Biochemist: The target is a putative dynein light chain from Plasmodium, and the binder is a nanobody. Here are the sequences, each numbered sequentially along its chain, with no antibody numbering scheme.

Target: MNADNFSLNLKKHMQSLLIRRSDIPYYNQNNIVDIITGVLDKYTDANTNDINVENAIKNIKEILDKTFGTGWICLIGESFSFNISAKENSFLFCFYQGYLAIVVYKC

Starting nanobody: QVQLQESGGGLVQPGGSLRLSCAASGFTLSSYNHRWYRQAPGEEREFVAFITGKLGITNYADSVKGRFTISRDNGKNTLYLQMNSLKPEDTAVYFCVAKDRGGNLSWGQGTQVTVSS

A model of the two together, with the target as the first chain:
């Protein structure tokens, strides 16, 4: 095993999801992070690191709607601004791999 | 110390079934997110399935959806991958992986699955 390649891949996984801002109660926050991370890992090409964002958005919304009730919205992108009025206790803004922004919330 | 050991691999004919097991020690399965990955000769590792820690939410690669089922038995601290309707393209070494919320990974050593006539 190439130690440099192994270390680089490990660093990417260690920075896989970082919360920037959230009003989701602590008992649910990790559950939502686990869902977002799992789906993004699923849609990330292990060779190129390209992410199929459109399929990831669809799958995250599907799981959130089934798990926490309908009405979830998911935004993913590298550069955007937002001004959102979300339902209380439903807003999460985070970064995947340090560069990809994810916002999930309920209206 | 987190340790994962896979078992249950082997040779099977197309259309057959196998159940892989991943015994965990040094941690409780429900405290970690778990994945199965696979790697065919000369190819990169490919995502197969995940299960989330507390809620046990499952998801699958499109190539295995409907044929494979990830599950766990918390009483035995063991993760499973039930593989049905196996195809030659499923031939690979299958790895069990645990991922914490900081992104730290623990990999098993892998178990070989060969689907061949």
């Amino acid at each position: 095993m190439n130690a440099d390649n192994f270390s680089l891949n490990l660093k990417k996984h260690m920075q896989s999801l970082l919360i920037r801002r959230s009003d989701i109660p602590y008992y649910n926050q990790n559950n939502i992070v686990d869902i977002i991370t799992g789906v993004l890992d699923k849609y990330t090409d292990a060779n190129t690191n390209d992410i199929n964002v459109e399929n990831a958005i669809k799958n995250i919304k599907e799981i959130l709607d089934k798990t926490f009730g309908t009405g979830w919205i998911c935004l993913i992108g590298e550069s955007f601004s937002f001004n959102i009025s979300a339902k209380e206790n439903s807003f999460l803004f985070c970064f995947y791999q340090g560069y990809l922004a994810i916002v999930v919330y309920k209206c | 110390q987190v340790q994962l050991q896979e078992s249950g691999g082997g040779l099977v004919q197309p259309g057959g079934s196998l159940r892989l097991s991943c015994a965990a020690s040094g941690f409780t399965l429900s405290s970690y997110n778990h994945r199965w990955y696979r790697q065919a000769p000369g190819e990169e590792r490919e995502f197969v399935a995940f299960i989330t820690g507390k809620l046990g939410i499952t998801n699958y690669a499109d190539s295995v959806k409907g044929r494979f089922t990830i599950s766990r038995d918390n009483g035995k601290n063991t993760l499973y991958l039930q593989m049905n309707s196996l195809k030659p393209e499923d031939t690979a070494v299958y790895f069990c992986v645990a991922k914490d919320r900081g992104g730290n990974l623990s990999w098993g050593q892998g178990t070989q699955v060969t689907v061949s006539s």

What is the site like?

Structural biologist: It is mostly helical. The target's Y27 to K42 supply much of it, including the acidic D34 and D41, with N59, I63, T67 and F68 nearby. Every structure and effect we discuss comes from a computer model, and none is confirmed by experiment. Our baseline is the best design so far, and each variant is built on it.

Biochemist: What does R101->A do, in the nanobody's CDR3?

Structural biologist: It comes out behind in the prediction. R101 lies against the target's N30, whereas alanine makes no lasting contact and the pose shifts. A methyl group is probably too short to reach.

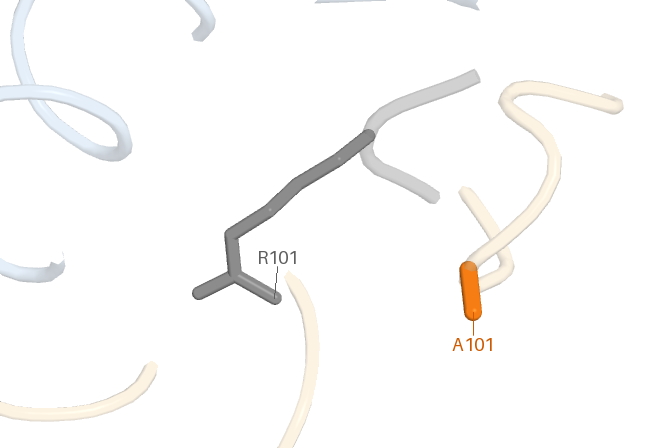
R101->A, with the old binder laid onto the new pose and no target residue close enough to draw; close-ups show old side chains in gray, new ones in orange and target residues in blue. In every panel, a dashed line is a polar contact in that particular model; only those that persist from model to model count as bonds in the text.

Biochemist: How about N33->H in CDR1, N59->A in CDR2, and G102->T and G103->D in CDR3?

Structural biologist: Predicted affinity is far lower. In the baseline, N33 hydrogen-bonds to the target's D34, the nanobody's N59 bonds to the target's K42 and N59, and the glycines only graze the surface. The variant has no reliable placement, so we cannot single out a mutation.

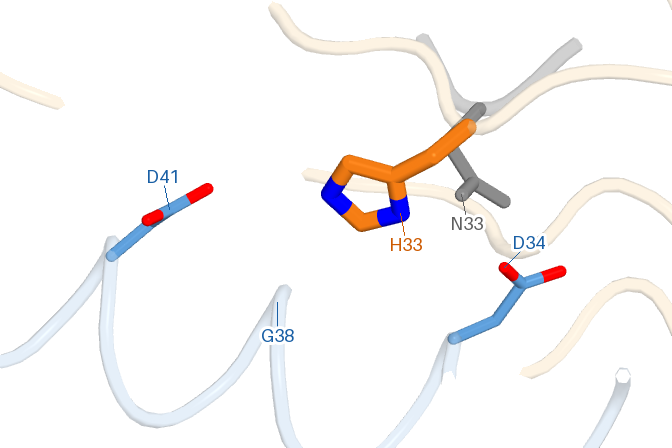
N33->H, with the target's D34, G38 and D41.

Biochemist: And I57->T in CDR2 with G102->Y?

Structural biologist: That pair underperforms in silico. I57 rests against the target's I35, I63 and T67, but threonine keeps only I35, although the nanobody's N59 now reaches I63. Y102 merely brushes the target's S16. A smaller, polar residue may cover this greasy patch poorly, but the tyrosine could also contribute.

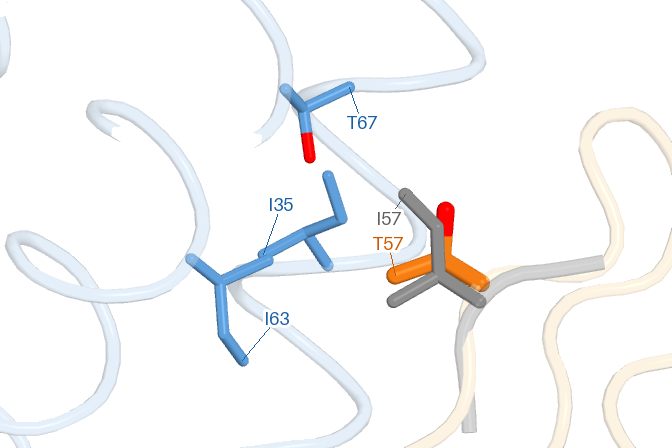
I57->T, with the target's I35, I63 and T67.

Biochemist: What happens with G53->S, in CDR2?

Structural biologist: It comes out ahead in the prediction and becomes the baseline. Glycine hardly meets the target's D34, while serine hydrogen-bonds to it. A carboxylate is a good acceptor, and the added bond plausibly explains the gain.

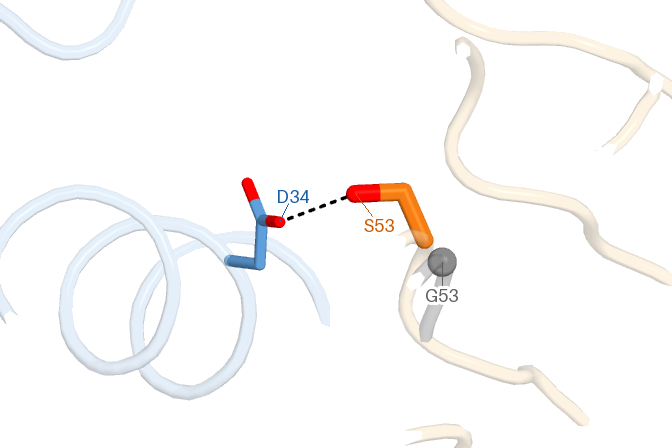
G53->S, with the target's D34.

Biochemist: And F50->T, also in CDR2?

Structural biologist: Modelled affinity is much lower. The phenyl ring lies over the target's G38 and V39, and with threonine the model finds no convincing pose. Glycine leaves a helix surface open to a broad side chain, and threonine probably cannot fill that space.

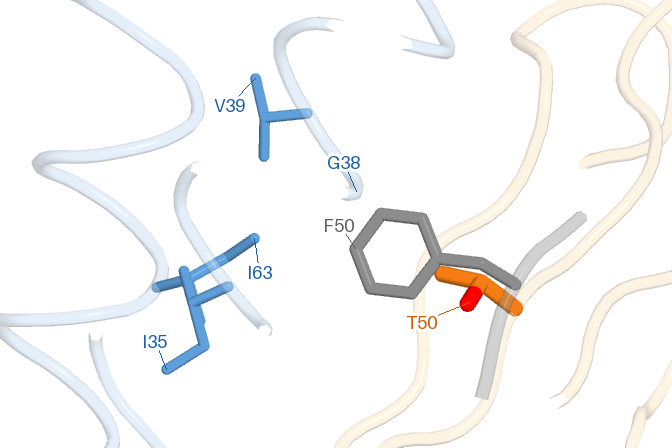
F50->T, with the target's I35, G38, V39 and I63.

Biochemist: What about K54->Q and L55->I, further along that loop?

Structural biologist: They outperform the baseline in silico, and both are kept. K54 only skims the target's N31. Glutamine hydrogen-bonds to N31 and to the backbone of the target's Y27, and leans against that tyrosine. Isoleucine retains leucine's contact with N31 but trades the target's F68 for Y27. Either mutation could be helping by engaging this end of the helix.

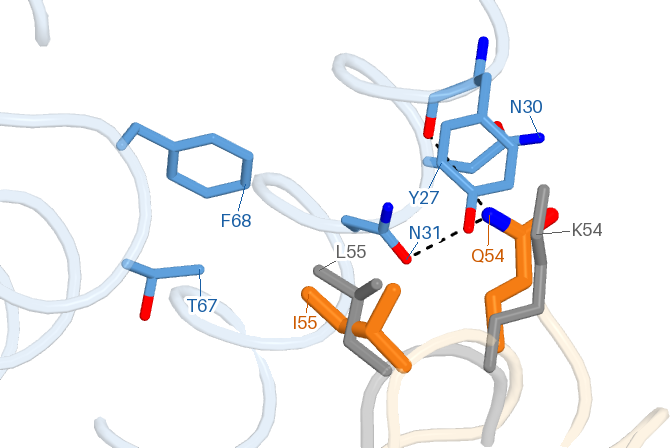
L55->I and K54->Q, with the target's Y27, N30, N31, T67 and F68.

Biochemist: Suppose CDR2 takes T52->S, S53->A, Q54->R and I57->L together.

Structural biologist: That variant falls far behind in the prediction. The baseline has T52 against the target's D34 and I35, S53 bonded to D34, Q54 bonded to Y27 and N31, and I57 on I35. No trustworthy pose remains to show which change matters.

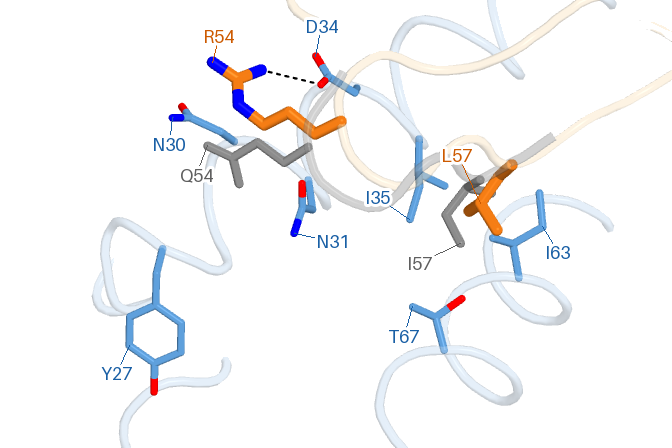
Q54->R and I57->L, with the target's Y27, N30, N31, D34, I35, I63 and T67.

Biochemist: And T52->S alone?

Structural biologist: Predicted affinity is far lower. Threonine fits against the target's D34 and I35, while serine only grazes D34. Some contacts form elsewhere, but the nanobody's F50 loses the target's V39, and its I55 loses Y27. Serine keeps the hydroxyl and lacks the methyl, so that small group seems to help seat the whole loop.

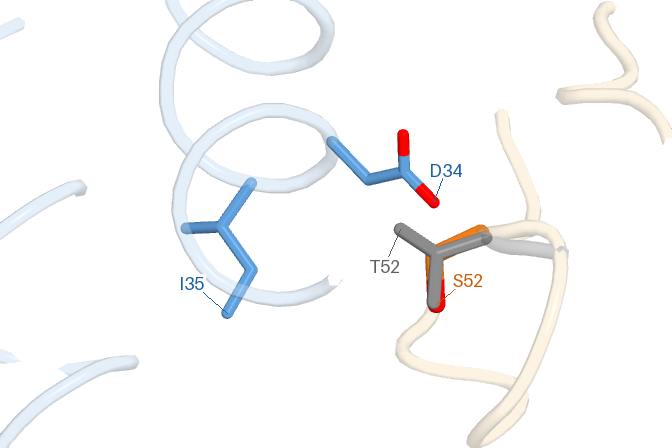
T52->S, with the target's D34 and I35.

Biochemist: What if T52->S is paired with S53->A?

Structural biologist: It underperforms badly in silico. S52 again loses the target's I35, and A53 lacks serine's bond to D34. F50 leaves the target's V39 and Q54 loses its bond to N31. A new salt bridge from the nanobody's D62 to the target's K42 does not compensate. Since T52->S is so costly alone, this says little about alanine.

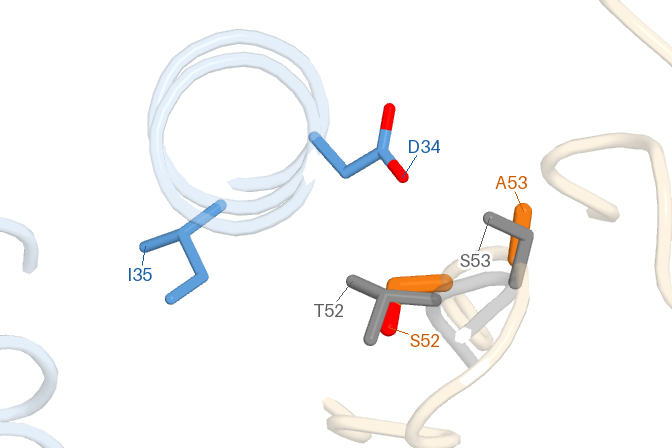
T52->S and S53->A, with the target's D34 and I35.

Biochemist: How does N33->A fare with S53->A, N59->D and, in CDR3, L105->Q?

Structural biologist: This variant comes out ahead in the prediction, and all four mutations join the baseline. The nanobody's D59 turns a hydrogen bond with the target's K42 into a salt bridge, and also bonds to the target's N59. A33 gives up asparagine's bond to the target's D34, but A53 bonds to D34 through its backbone, so no hydroxyl is needed there. Position 105 has no steady partner either way.

Elsewhere, the framework's E44 and F47 gain the target's A46 and D41, respectively, while Q54 loses its bond to N31 and the nanobody's K65 comes close to the like-charged K42. The salt bridge is an appealing explanation, but no variant isolates it.

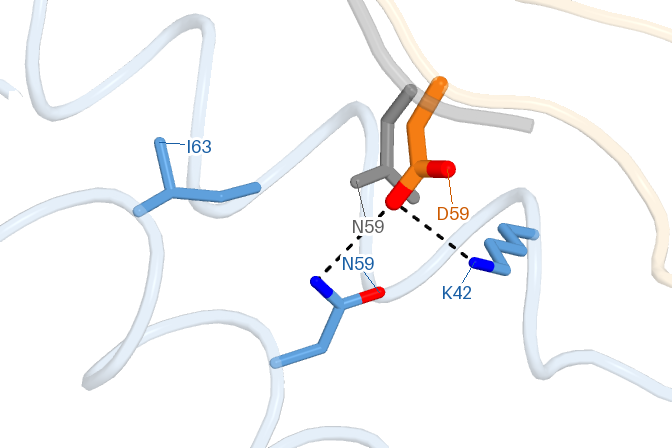
The nanobody's N59->D, with the target's K42, N59 and I63.

Biochemist: What about T52->S, Q54->N, I55->A and D59->N?

Structural biologist: Computed affinity is much lower. S52 keeps the target's D34 but loses I35, and neutral asparagine at 59 loses K42. N54 settles against the target's Y27, while A55 leaves it and makes a backbone bond to N31. F50 slips off the target's V39 again. T52->S may be enough to explain this, so the cost of removing the charge is uncertain.

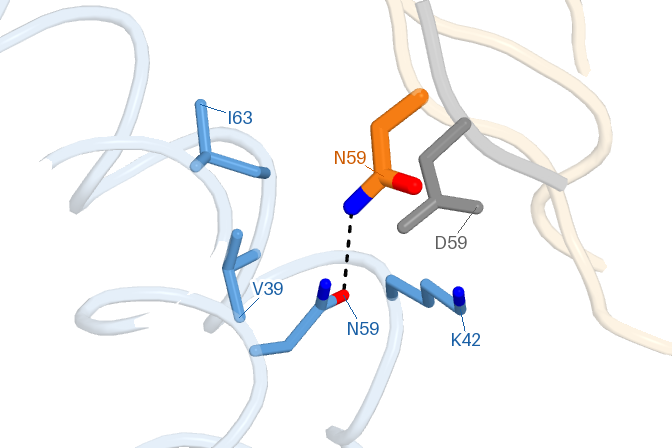
D59->N, with the target's V39, K42, N59 and I63.

Biochemist: Back in CDR3, what does R101->Q do?

Structural biologist: It is about level in the prediction, so the baseline keeps arginine. By now R101 touches the target's N30 and V33 and forms a salt bridge with D34. Glutamine stays against N30 and hydrogen-bonds to its backbone and to D34, though the nanobody's K99 loses the target's T37. Apparently a neutral hydrogen-bond donor can stand in for the charge.

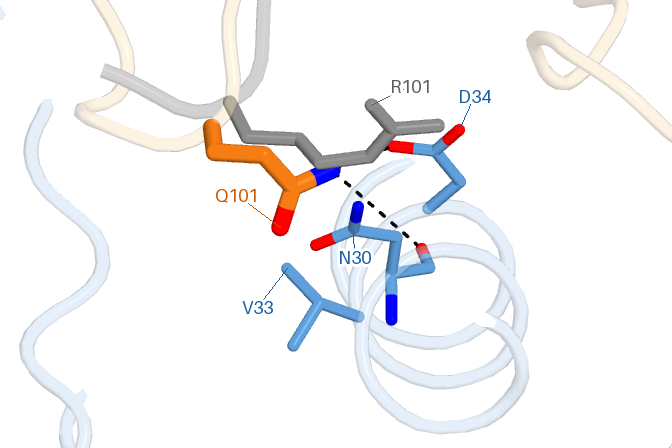
R101->Q, with the target's N30, V33 and D34.

Biochemist: And T52->S with Q54->Y, I55->F and D59->N?

Structural biologist: The combination lands far behind in the prediction, with no dependable pose. It alters the residues facing the target's D34 and I35, Y27 and N31, and K42 all at once. With T52->S present, we cannot judge the aromatic rings separately.

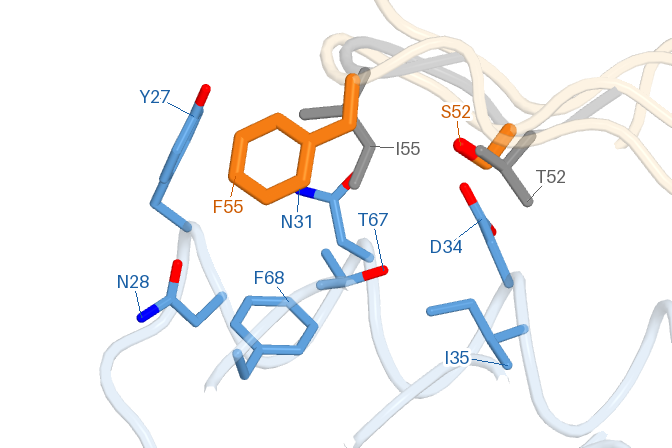
I55->F and T52->S, with the target's Y27, N28, N31, D34, I35, T67 and F68.

Biochemist: What of R35->K in CDR1, together with F50->Y, R101->K and Q105->K?

Structural biologist: Predicted affinity is far lower. K35 preserves arginine's salt bridge to the target's D41, but the nanobody's K99 loses both D41 and T37. Y50 keeps the target's G38 without V39. K101 holds none of arginine's contacts, and position 105 still has no partner. Keeping a positive charge evidently does not guarantee the same interactions, although the blame cannot be divided.

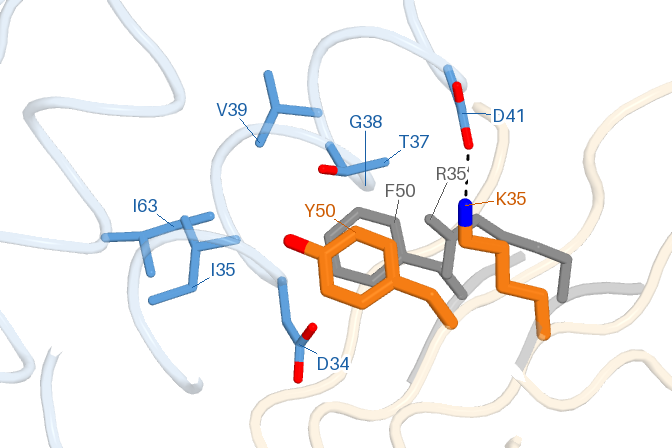
F50->Y and R35->K, with the target's D34, I35, T37, G38, V39, D41 and I63.

Biochemist: How about T52->N, I55->Y, D59->E and R101->K?

Structural biologist: They underperform heavily in silico. N52 leaves the target's D34 and I35 to bond with N31. Y55 trades the target's Y27 for N28, T67 and F68, and E59 keeps the salt bridge to K42. K101 again has no stable partner, F50 loses the target's V39, and A53 loses its backbone bond to D34. The new contacts seem not to make up for those lost at the center.

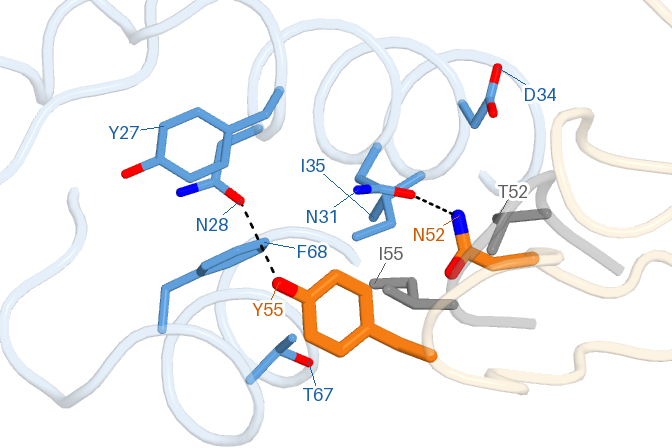
I55->Y and T52->N, with the target's Y27, N28, N31, D34, I35, T67 and F68.

Biochemist: And A33->M with F50->Y?

Structural biologist: That pair comes out far behind in the prediction. Methionine reaches the target's D34 and G38, where alanine only brushes D34, and Y50 again misses V39. The nanobody's A53 loses its bond to D34, and its K99 loses T37. Extra bulk may crowd the helix, or tyrosine's hydroxyl may suit this nonpolar spot poorly, but neither mutation appears alone.

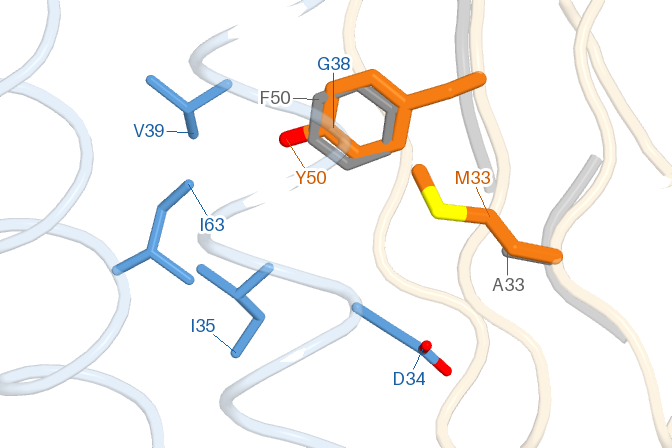
F50->Y and A33->M, with the target's D34, I35, G38, V39 and I63.

Biochemist: Which design is best overall?

Structural biologist: The one carrying N33->A, G53->A, K54->Q, L55->I, N59->D and L105->Q. Its predicted affinity is far higher than at the start, and its interface is modelled with confidence.

Final nanobody: QVQLQESGGGLVQPGGSLRLSCAASGFTLSSYAHRWYRQAPGEEREFVAFITAQIGITDYADSVKGRFTISRDNGKNTLYLQMNSLKPEDTAVYFCVAKDRGGNQSWGQGTQVTVSS

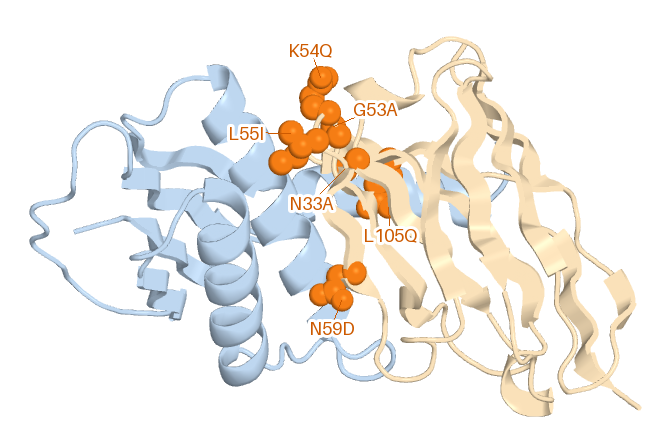
The final complex, with the target in pale blue, the nanobody in pale orange and side chains that differ from the start as orange spheres.

Biochemist: So what does this target want from a binder?

Structural biologist: The predictions favor a close fit along its helix, chiefly through CDR2. The clearest preferences are phenylalanine at 50, over the target's G38 and V39, and threonine at 52, against D34 and I35. Beside them, the favored design has a small residue at 53 bonding to D34, and isoleucines at 55 and 57 covering the target's Y27 and I35.

Complementary polar groups surround that core. The nanobody's R35 and K99 pair with the target's D41, its D59 pairs with K42, and arginine or glutamine at 101 reaches N30 and D34. The framework's F47 and Y60 also meet K42.

The predictions argue against shrinking positions 50 or 52, or cutting 101 to alanine. Tyrosine at 50, lysine at 101, threonine at 57 and bulkier residues at 33 also look unfavorable, though that evidence comes only from combined mutations.